User: The target is a BlaI/MecI/CopY family transcriptional regulator from Streptosporangiaceae, or possibly one domain of it: MGTLERAIMEALWRQPGGLFAQDLAERLESRPATTTVLTVLVRLTKKGMVSRRRIGRAHLYEAAVAKDAVVAEAMRAALEEAGDVALAVQRFVGVVPPEVATALRDALEARDD

The starting minibinder is: QSLLEILEDLAFILESLREEFLESNFDDEDDEIIDAFIDGDAGPVAGDPKYKLLYNVSQVFDSFFKAIKRLMKALQ

Modelled complex:
């Protein structure tokens, strides 16, 4: 996911009620041109990551996927690229902070399989 | 009705025309061109007629968006 695509998704995740394209352009640090923002929004909509609805005289854009779901898929995809999944997981667990190790343990215990 | 409402309608029409322009002229095979436009760096597509079309039309749309925004601010 490109830099501007990520910045737009981050802005939409922070505003669950959605944002107009003008608001996105103004909120982004790079202050991109309106057509650049609209072009990215069309691409993200085609990918199913953004949806829009008409509110009066404008389109309101909102994230169509949760941030945690995007992160989880990225983690799954990274594991599929590993040659030795067990070793990759072992090394990952060895470097995570204690609060992450606790979260992993709790999630595995809750999974019940 | 009011001039502000007319400007809001025009902005909405321009957004819709921009979307139609993209959908009518570009498809999944044009990702490299779209990437170059989003990144602001033509790179290997600088001479491609589709990139030139995208860039030139976008400059026109941006000029209109800027003018409308400035006028709407002046009326508020």
């Amino acid at each position: 996911m490109g830099t501007l695509e990520r910045a737009i998704m981050e802005a939409l995740w922070r505003q669950p009620g959605g944002l107009f394209a003008q608001d996105l352009a103004e909120r982004l640090e790079s202050r991109p041109a309106t057509t650049t923002v609209l072009t990215v929004l069309v691409r993200l909509t085609k990918k199913g990551m953004v949806s829009r609805r008409r509110i009066g005289r404008a389109h309101l854009y909102e994230a169509a996927v949760a941030k945690d779901a995007v992160v989880a898929e990225a983690m799954r995809a990274a594991l599929e690229e590993a040659g030795d999944v067990a070793l990759a997981v072992q090394r990952f667990v060895g470097v995570v902070p204690p609060e992450v190790a606790t979260a992993l343990r709790d999630a595995l215990e809750a999974r019940d399989d | 009705q009011s001039l502000l409402e007319i400007l809001e309608d025009l902005a909405f029409i321009l957004e819709s025309l921009r979307e139609e322009f993209l959908e009518s002229n570009f498809d999944d095979e044009d990702d490299e061109i779209i990437d170059a436009f989003i990144d602001g760096d033509a790179g290997p597509v600088a001479g491609d007629p589709k990139y030139k079309l995208l860039y030139n039309v976008s400059q026109v749309f941006d000029s209109f968006f800027k003018a409308i925004k400035r006028l709407m601010k002046a009326l508020q």

Where do they meet?

Model: Mainly along the target helix carrying Thr35, Leu38, Thr39, Val42 and Arg43. Nearby, the target's Arg52, Arg57 and His59 face the binder's first helix, and its Glu26 faces the third. All structures and binding outcomes here are computed predictions, with nothing measured in an assay.

User: Each mutant is compared with the parent, the best binder so far. What does glutamate 19 to aspartate do to the interaction?

Model: Nothing notable; the predicted interaction holds. Glu19, in the first helix, forms a salt bridge with the target's Arg52, and the shorter Asp19 keeps it. The parent stays.

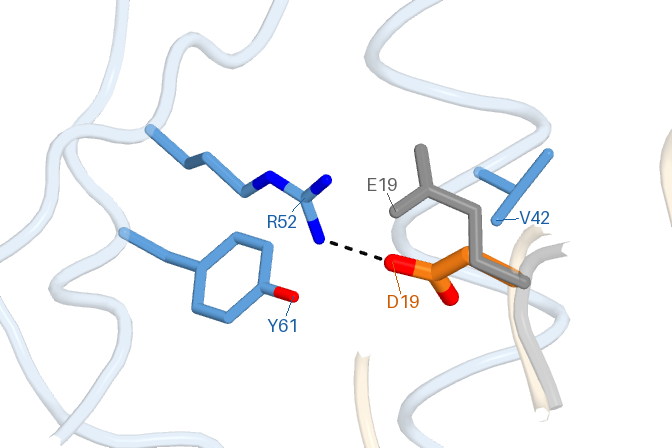
Glutamate 19 to aspartate near target Val42, Arg52 and Tyr61, with the old side chain gray, the new one orange and target residues blue. Here and below, any dashes link polar atoms that lie close in one sampled model; some don't hold up in repeat predictions, and the text doesn't count them.

User: Would leucine 22 to glutamine be preferred over the parent?

Model: No, the parent is predicted to bind far better. Leu22, in the first helix, rests against the target's Thr39 and Val42. The mutant has no reliable placement, so its contacts are unknown, but a polar amide probably suits that patch poorly.

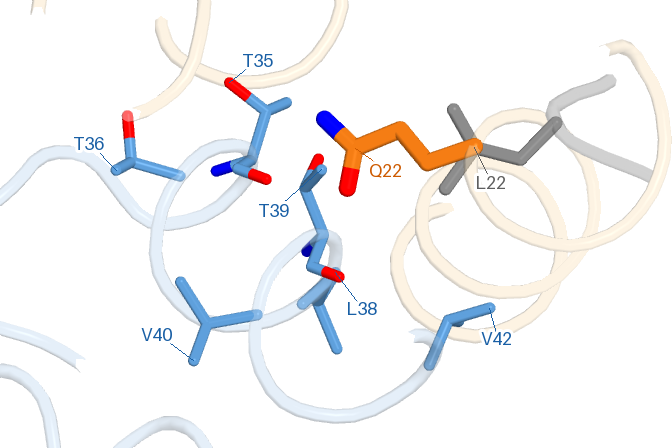
Leucine 22 to glutamine, overlaid on the parent's pose, with target residues including Leu38, Thr39 and Val42.

User: Is isoleucine 34 to valine likely to be harmful?

Model: Yes, it is predicted to weaken binding. Ile34, in the second helix, lies against the target's Arg43. Valine is a carbon smaller and may fill that space less well, though the mutant's position is too uncertain to tell.

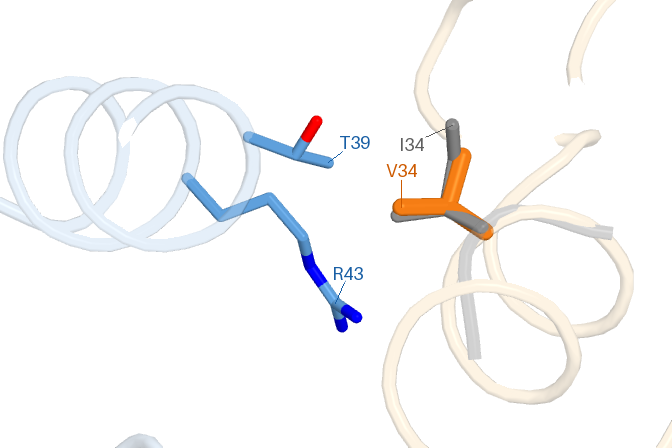
Isoleucine 34 to valine, with target Thr39 and Arg43.

User: True or false: isoleucine 13 to aspartate makes a weaker binder.

Model: False, predicted binding becomes stronger, and this mutant is the new parent. Neither residue at this first-helix position touches the target consistently. Elsewhere, the binder's Asp62 gains a hydrogen bond to the backbone of target Thr34. Extra negative charge may suit the target's arginines, but no direct contact explains the gain.

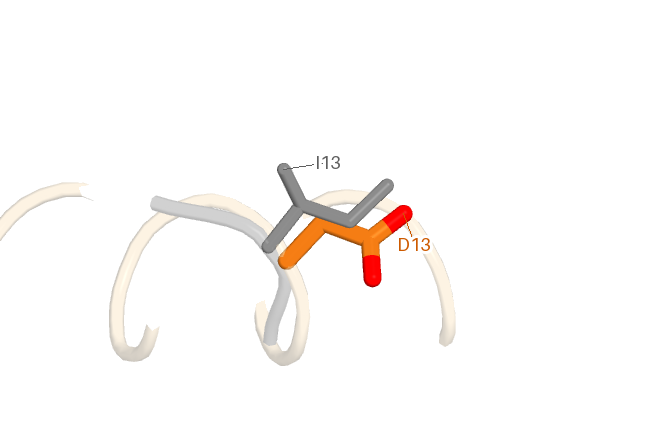
Isoleucine 13 to aspartate, with no target residue close enough to draw.

User: True or false: with aspartate 28 to threonine, the binder no longer binds as well as the parent.

Model: True, it is predicted to bind far less well, and its placement becomes uncertain. Asp28, in the loop after the first helix, has no lasting target contact, so the contacts leave this unexplained. Its charge or its influence on loop shape may matter.

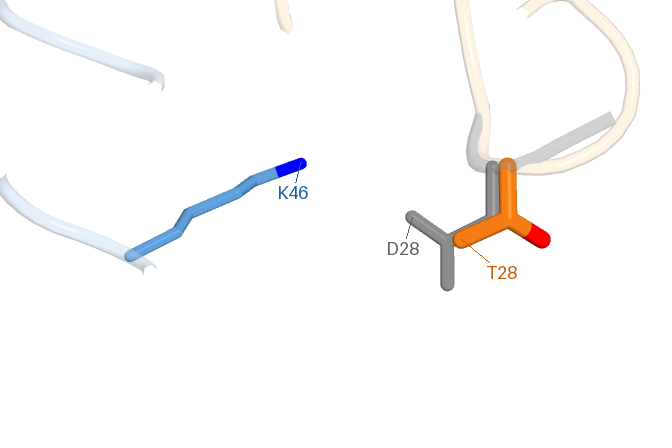
Aspartate 28 to threonine, overlaid on the parent's pose, with target Lys46.

User: How does glutamate 15 to alanine rate: helps, hurts, or neutral?

Model: It helps predicted binding greatly and is carried forward. Glu15, in the first helix, touches the target's Leu38 and His59 and hydrogen-bonds to its Tyr61. Ala15 keeps only the Leu38 contact.

The neighbors rearrange too. Binder Phe12 trades target Arg54 and His59 for Phe20. At target Arg57, the binder loses its Glu8 contact but gains a backbone hydrogen bond from Asp9 and a salt bridge from Asp13. A small nonpolar side chain may let the helix settle better, outweighing the lost hydrogen bond.

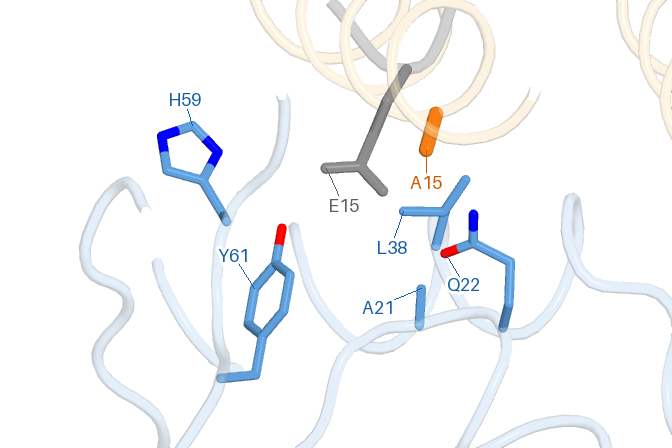
Glutamate 15 to alanine, with target residues including Leu38, His59 and Tyr61.

User: What does aspartate 35 to threonine do to the interaction?

Model: It loosens the predicted interaction sharply. Asp35, in the second helix, forms a salt bridge with the target's Arg43, which uncharged Thr35 only grazes. The backbone hydrogen bond from binder Asp9 to target Arg57 also goes. Losing the charge pair is the likeliest cause.

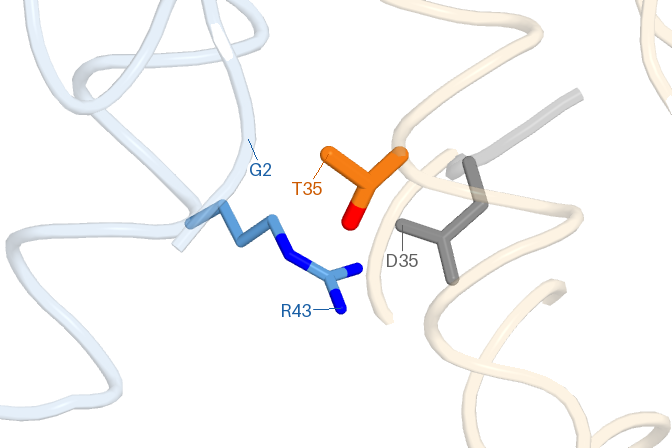
Aspartate 35 to threonine, with target Gly2 and Arg43.

User: Would serine 58 to alanine be preferred over the parent?

Model: No, the prediction strongly favors the parent and gives the mutant no dependable pose. Ser58, in the third helix, only brushes the target's Thr35. Its hydroxyl may support the local structure, but so faint a contact does not explain the loss.

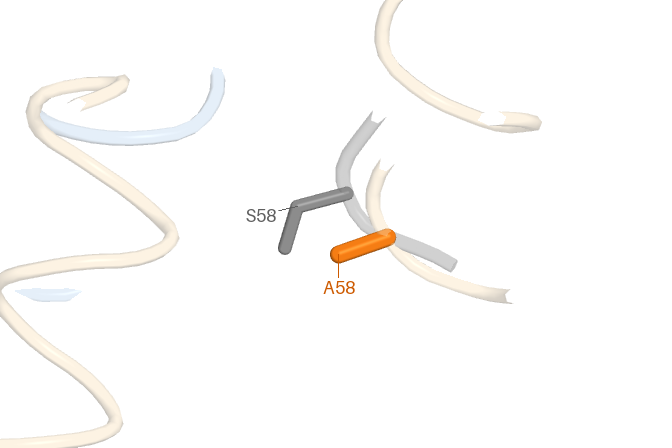
Serine 58 to alanine, overlaid on the parent's pose, with no target residue close enough to draw.

User: Is phenylalanine 65 to methionine likely to be harmful?

Model: Yes, it is predicted to be very harmful. Phe65, in the third helix, covers the target's Thr34, Thr35 and Leu38, while the mutant cannot be placed with confidence. Methionine is also hydrophobic, so the ring's breadth and rigidity are probably what count.

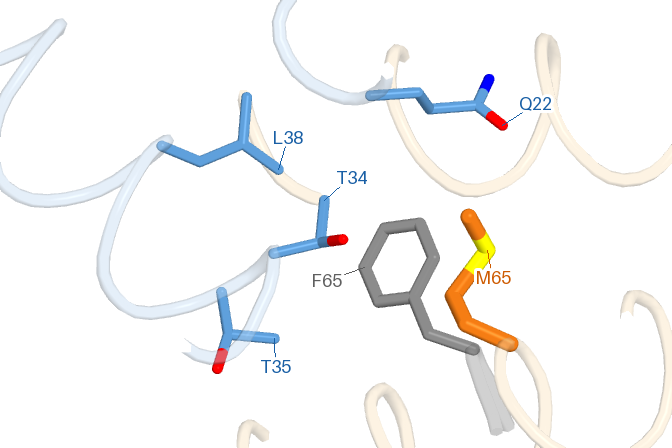
Phenylalanine 65 to methionine, with target Gln22, Thr34, Thr35 and Leu38.

User: True or false: arginine 18 to phenylalanine makes a weaker binder.

Model: False, it is predicted to bind more strongly and becomes the parent. Arg18, in the first helix, touches the target's Leu38 and hydrogen-bonds to its Thr39. Phe18 gives up that bond and lies against target Thr35 and Leu38.

Binder Phe37 and Ser58 also close onto target Thr35, with Phe37 leaving Thr36. At target Arg57, Asp13 gains packing while Asp9 loses its backbone hydrogen bond. An aromatic ring plausibly covers the threonine and leucine methyl groups better than a flexible, charged chain.

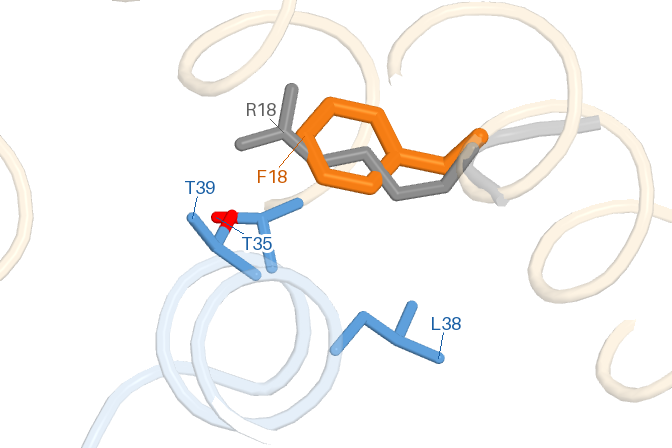
Arginine 18 to phenylalanine, with target Thr35, Leu38 and Thr39.

User: True or false: with leucine 22 to lysine, the binder no longer binds as well as the parent.

Model: True, predicted binding is far weaker. Lys22 keeps leucine's contact with target Thr39 but loses Val42. New salt bridges, from binder Glu19 to target Arg52 and binder Asp28 to target Lys46, do not compensate. Together with the glutamine mutant, this suggests the position needs a nonpolar side chain.

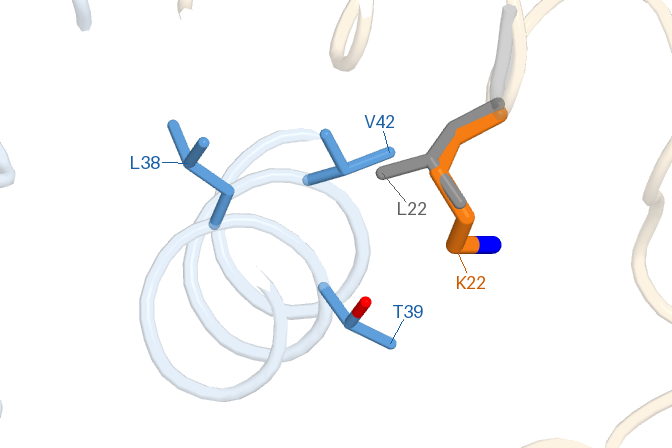
Leucine 22 to lysine, with target Leu38, Thr39 and Val42.

User: How does aspartate 31 to glutamate rate: helps, hurts, or neutral?

Model: Neutral in the prediction, so the parent stays. Asp31, in the second helix, makes a salt bridge and a backbone hydrogen bond with the target's Arg43. Glu31 hardly reaches it, and binder Phe12 loses contact with target Gln22. The binder's Asp35 may be enough to hold that arginine.

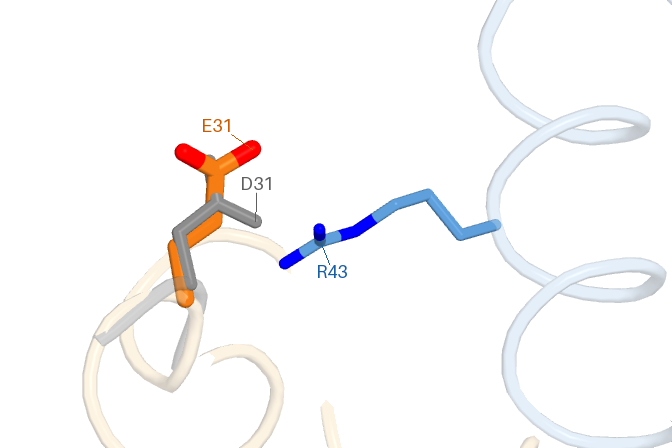
Aspartate 31 to glutamate, with target Arg43.

User: What does phenylalanine 26 to leucine do to the interaction?

Model: Little; the modelled interaction holds, and the parent is unchanged. Phe26, in the loop after the first helix, makes a backbone hydrogen bond with the target's Lys46, which Leu26 scarcely touches. Binder Ile34 and Ile38 also lose contact with target Thr39. The ring appears dispensable here.

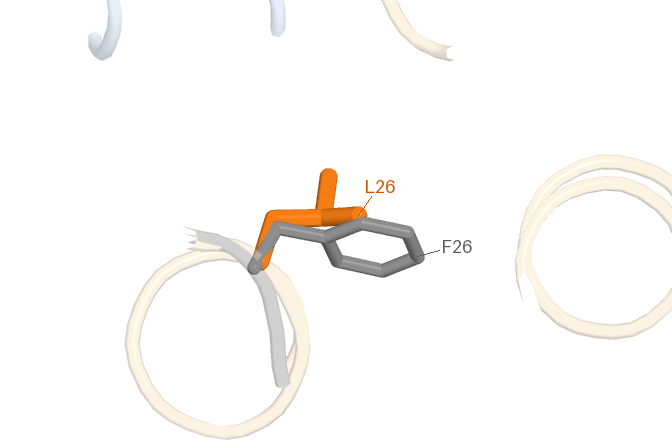
Phenylalanine 26 to leucine, with no target residue close enough to draw.

User: Would glutamate 19 to valine be preferred over the parent?

Model: No, neither is predicted to bind better. In this parent, Glu19 touches the target's Leu38 and Val42 and hydrogen-bonds to its His59 and Tyr61. Val19 keeps only the Val42 contact. Those hydrogen bonds may barely repay the cost of taking a carboxylate out of water.

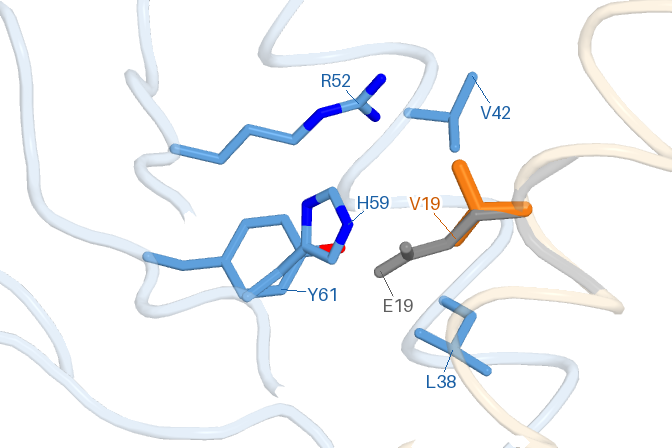
Glutamate 19 to valine, with target Leu38, Val42, Arg52, His59 and Tyr61.

User: Is alanine 15 to valine likely to be harmful?

Model: No, it is predicted to be neutral, so alanine stays. Val15 keeps the contact with target Leu38 and adds Gln22. Meanwhile binder Phe12, Asp13 and Phe37 lose packing against target Gln22, Arg57 and Thr35, respectively. There seems to be room for a slightly larger nonpolar group, without net benefit.

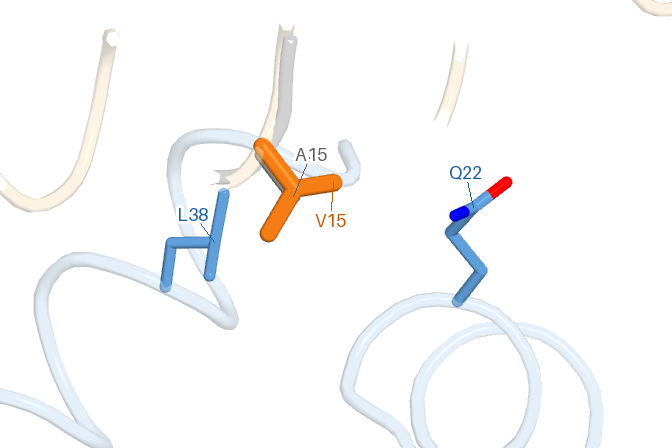
Alanine 15 to valine, with target Gln22 and Leu38.

User: True or false: lysine 69 to glutamine makes a weaker binder.

Model: False, predicted binding barely shifts, and the parent stays. Lys69, in the third helix, forms a salt bridge with the target's Glu26, while Gln69 makes only glancing contact. This pair probably contributes little, as is common for salt bridges exposed to water.

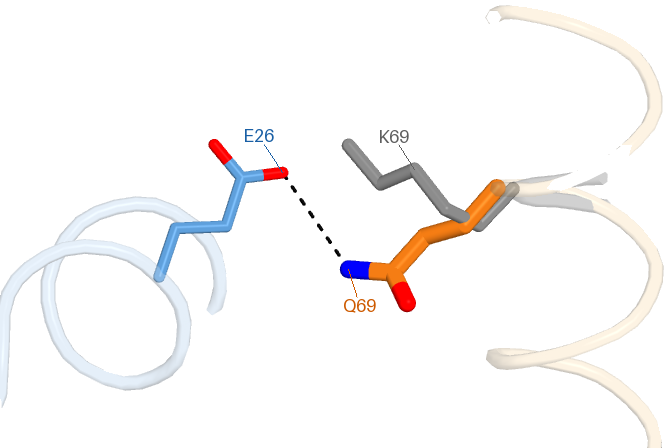
Lysine 69 to glutamine, with target Glu26.

User: True or false: with phenylalanine 61 to threonine, the binder no longer binds as well as the parent.

Model: False, it is predicted to bind about as well, so the parent is kept. Phe61, in the third helix, just skims the target's Thr35. Thr61 packs against it, but binder Phe37 loses its own contact there, and the changes may cancel.

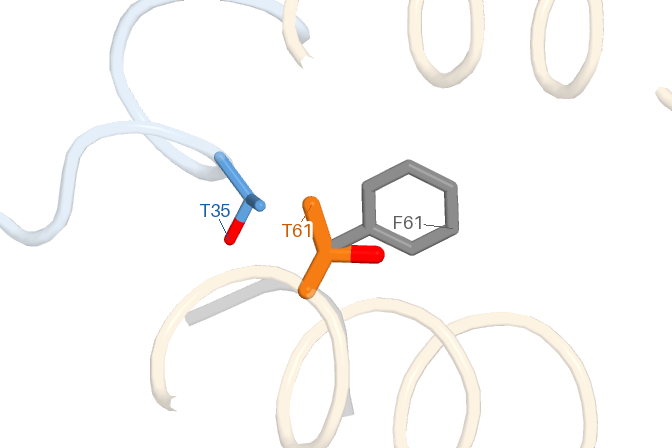
Phenylalanine 61 to threonine, with target Thr35.

User: Which design is best overall?

Model: The one combining isoleucine 13 to aspartate, glutamate 15 to alanine and arginine 18 to phenylalanine. It is predicted to bind far better than the starting design, with a confidently modelled interface.

Its sequence is: QSLLEILEDLAFDLASLFEEFLESNFDDEDDEIIDAFIDGDAGPVAGDPKYKLLYNVSQVFDSFFKAIKRLMKALQ

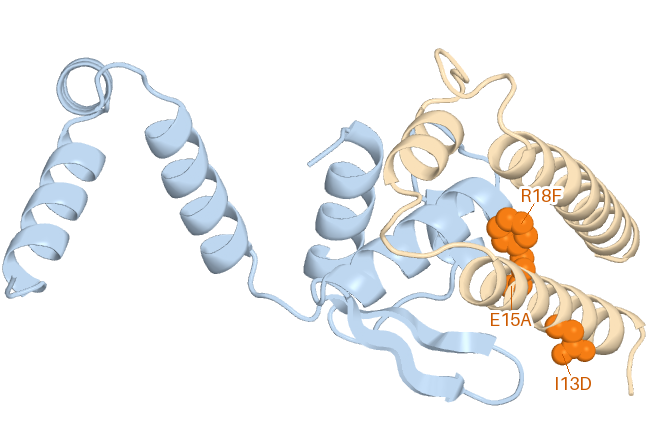
The final complex, with the target pale blue, the binder pale orange and the side chains that differ from the start as orange spheres.

User: What does this target want from a binder?

Model: The predictions favor nonpolar cover over the target's Thr35, Leu38, Thr39 and Val42. On the binder, that means aromatic rings at 18 and 65, leucine at 22 and a small residue, alanine or valine, at 15. Isoleucine is preferred to valine at 34, beside target Thr39 and Arg43.

They also favor acidic partners for the target's arginines, especially binder Asp35 for Arg43, along with Asp13, which ends up beside Asp9 at Arg57. Binder Phe12, Phe37, Ile38 and Asp62 contribute contacts too, but no substitution tests their importance. Positions 19, 26, 31, 61 and 69 tolerate the replacements tried.

The predictions argue against polar or charged residues at 22, glutamate at 15, and giving up the charge at 35 or the ring at 65. They also favor keeping the binder's Asp28 and Ser58, since replacing either is predicted to be very costly despite how little each touches the target in its parent.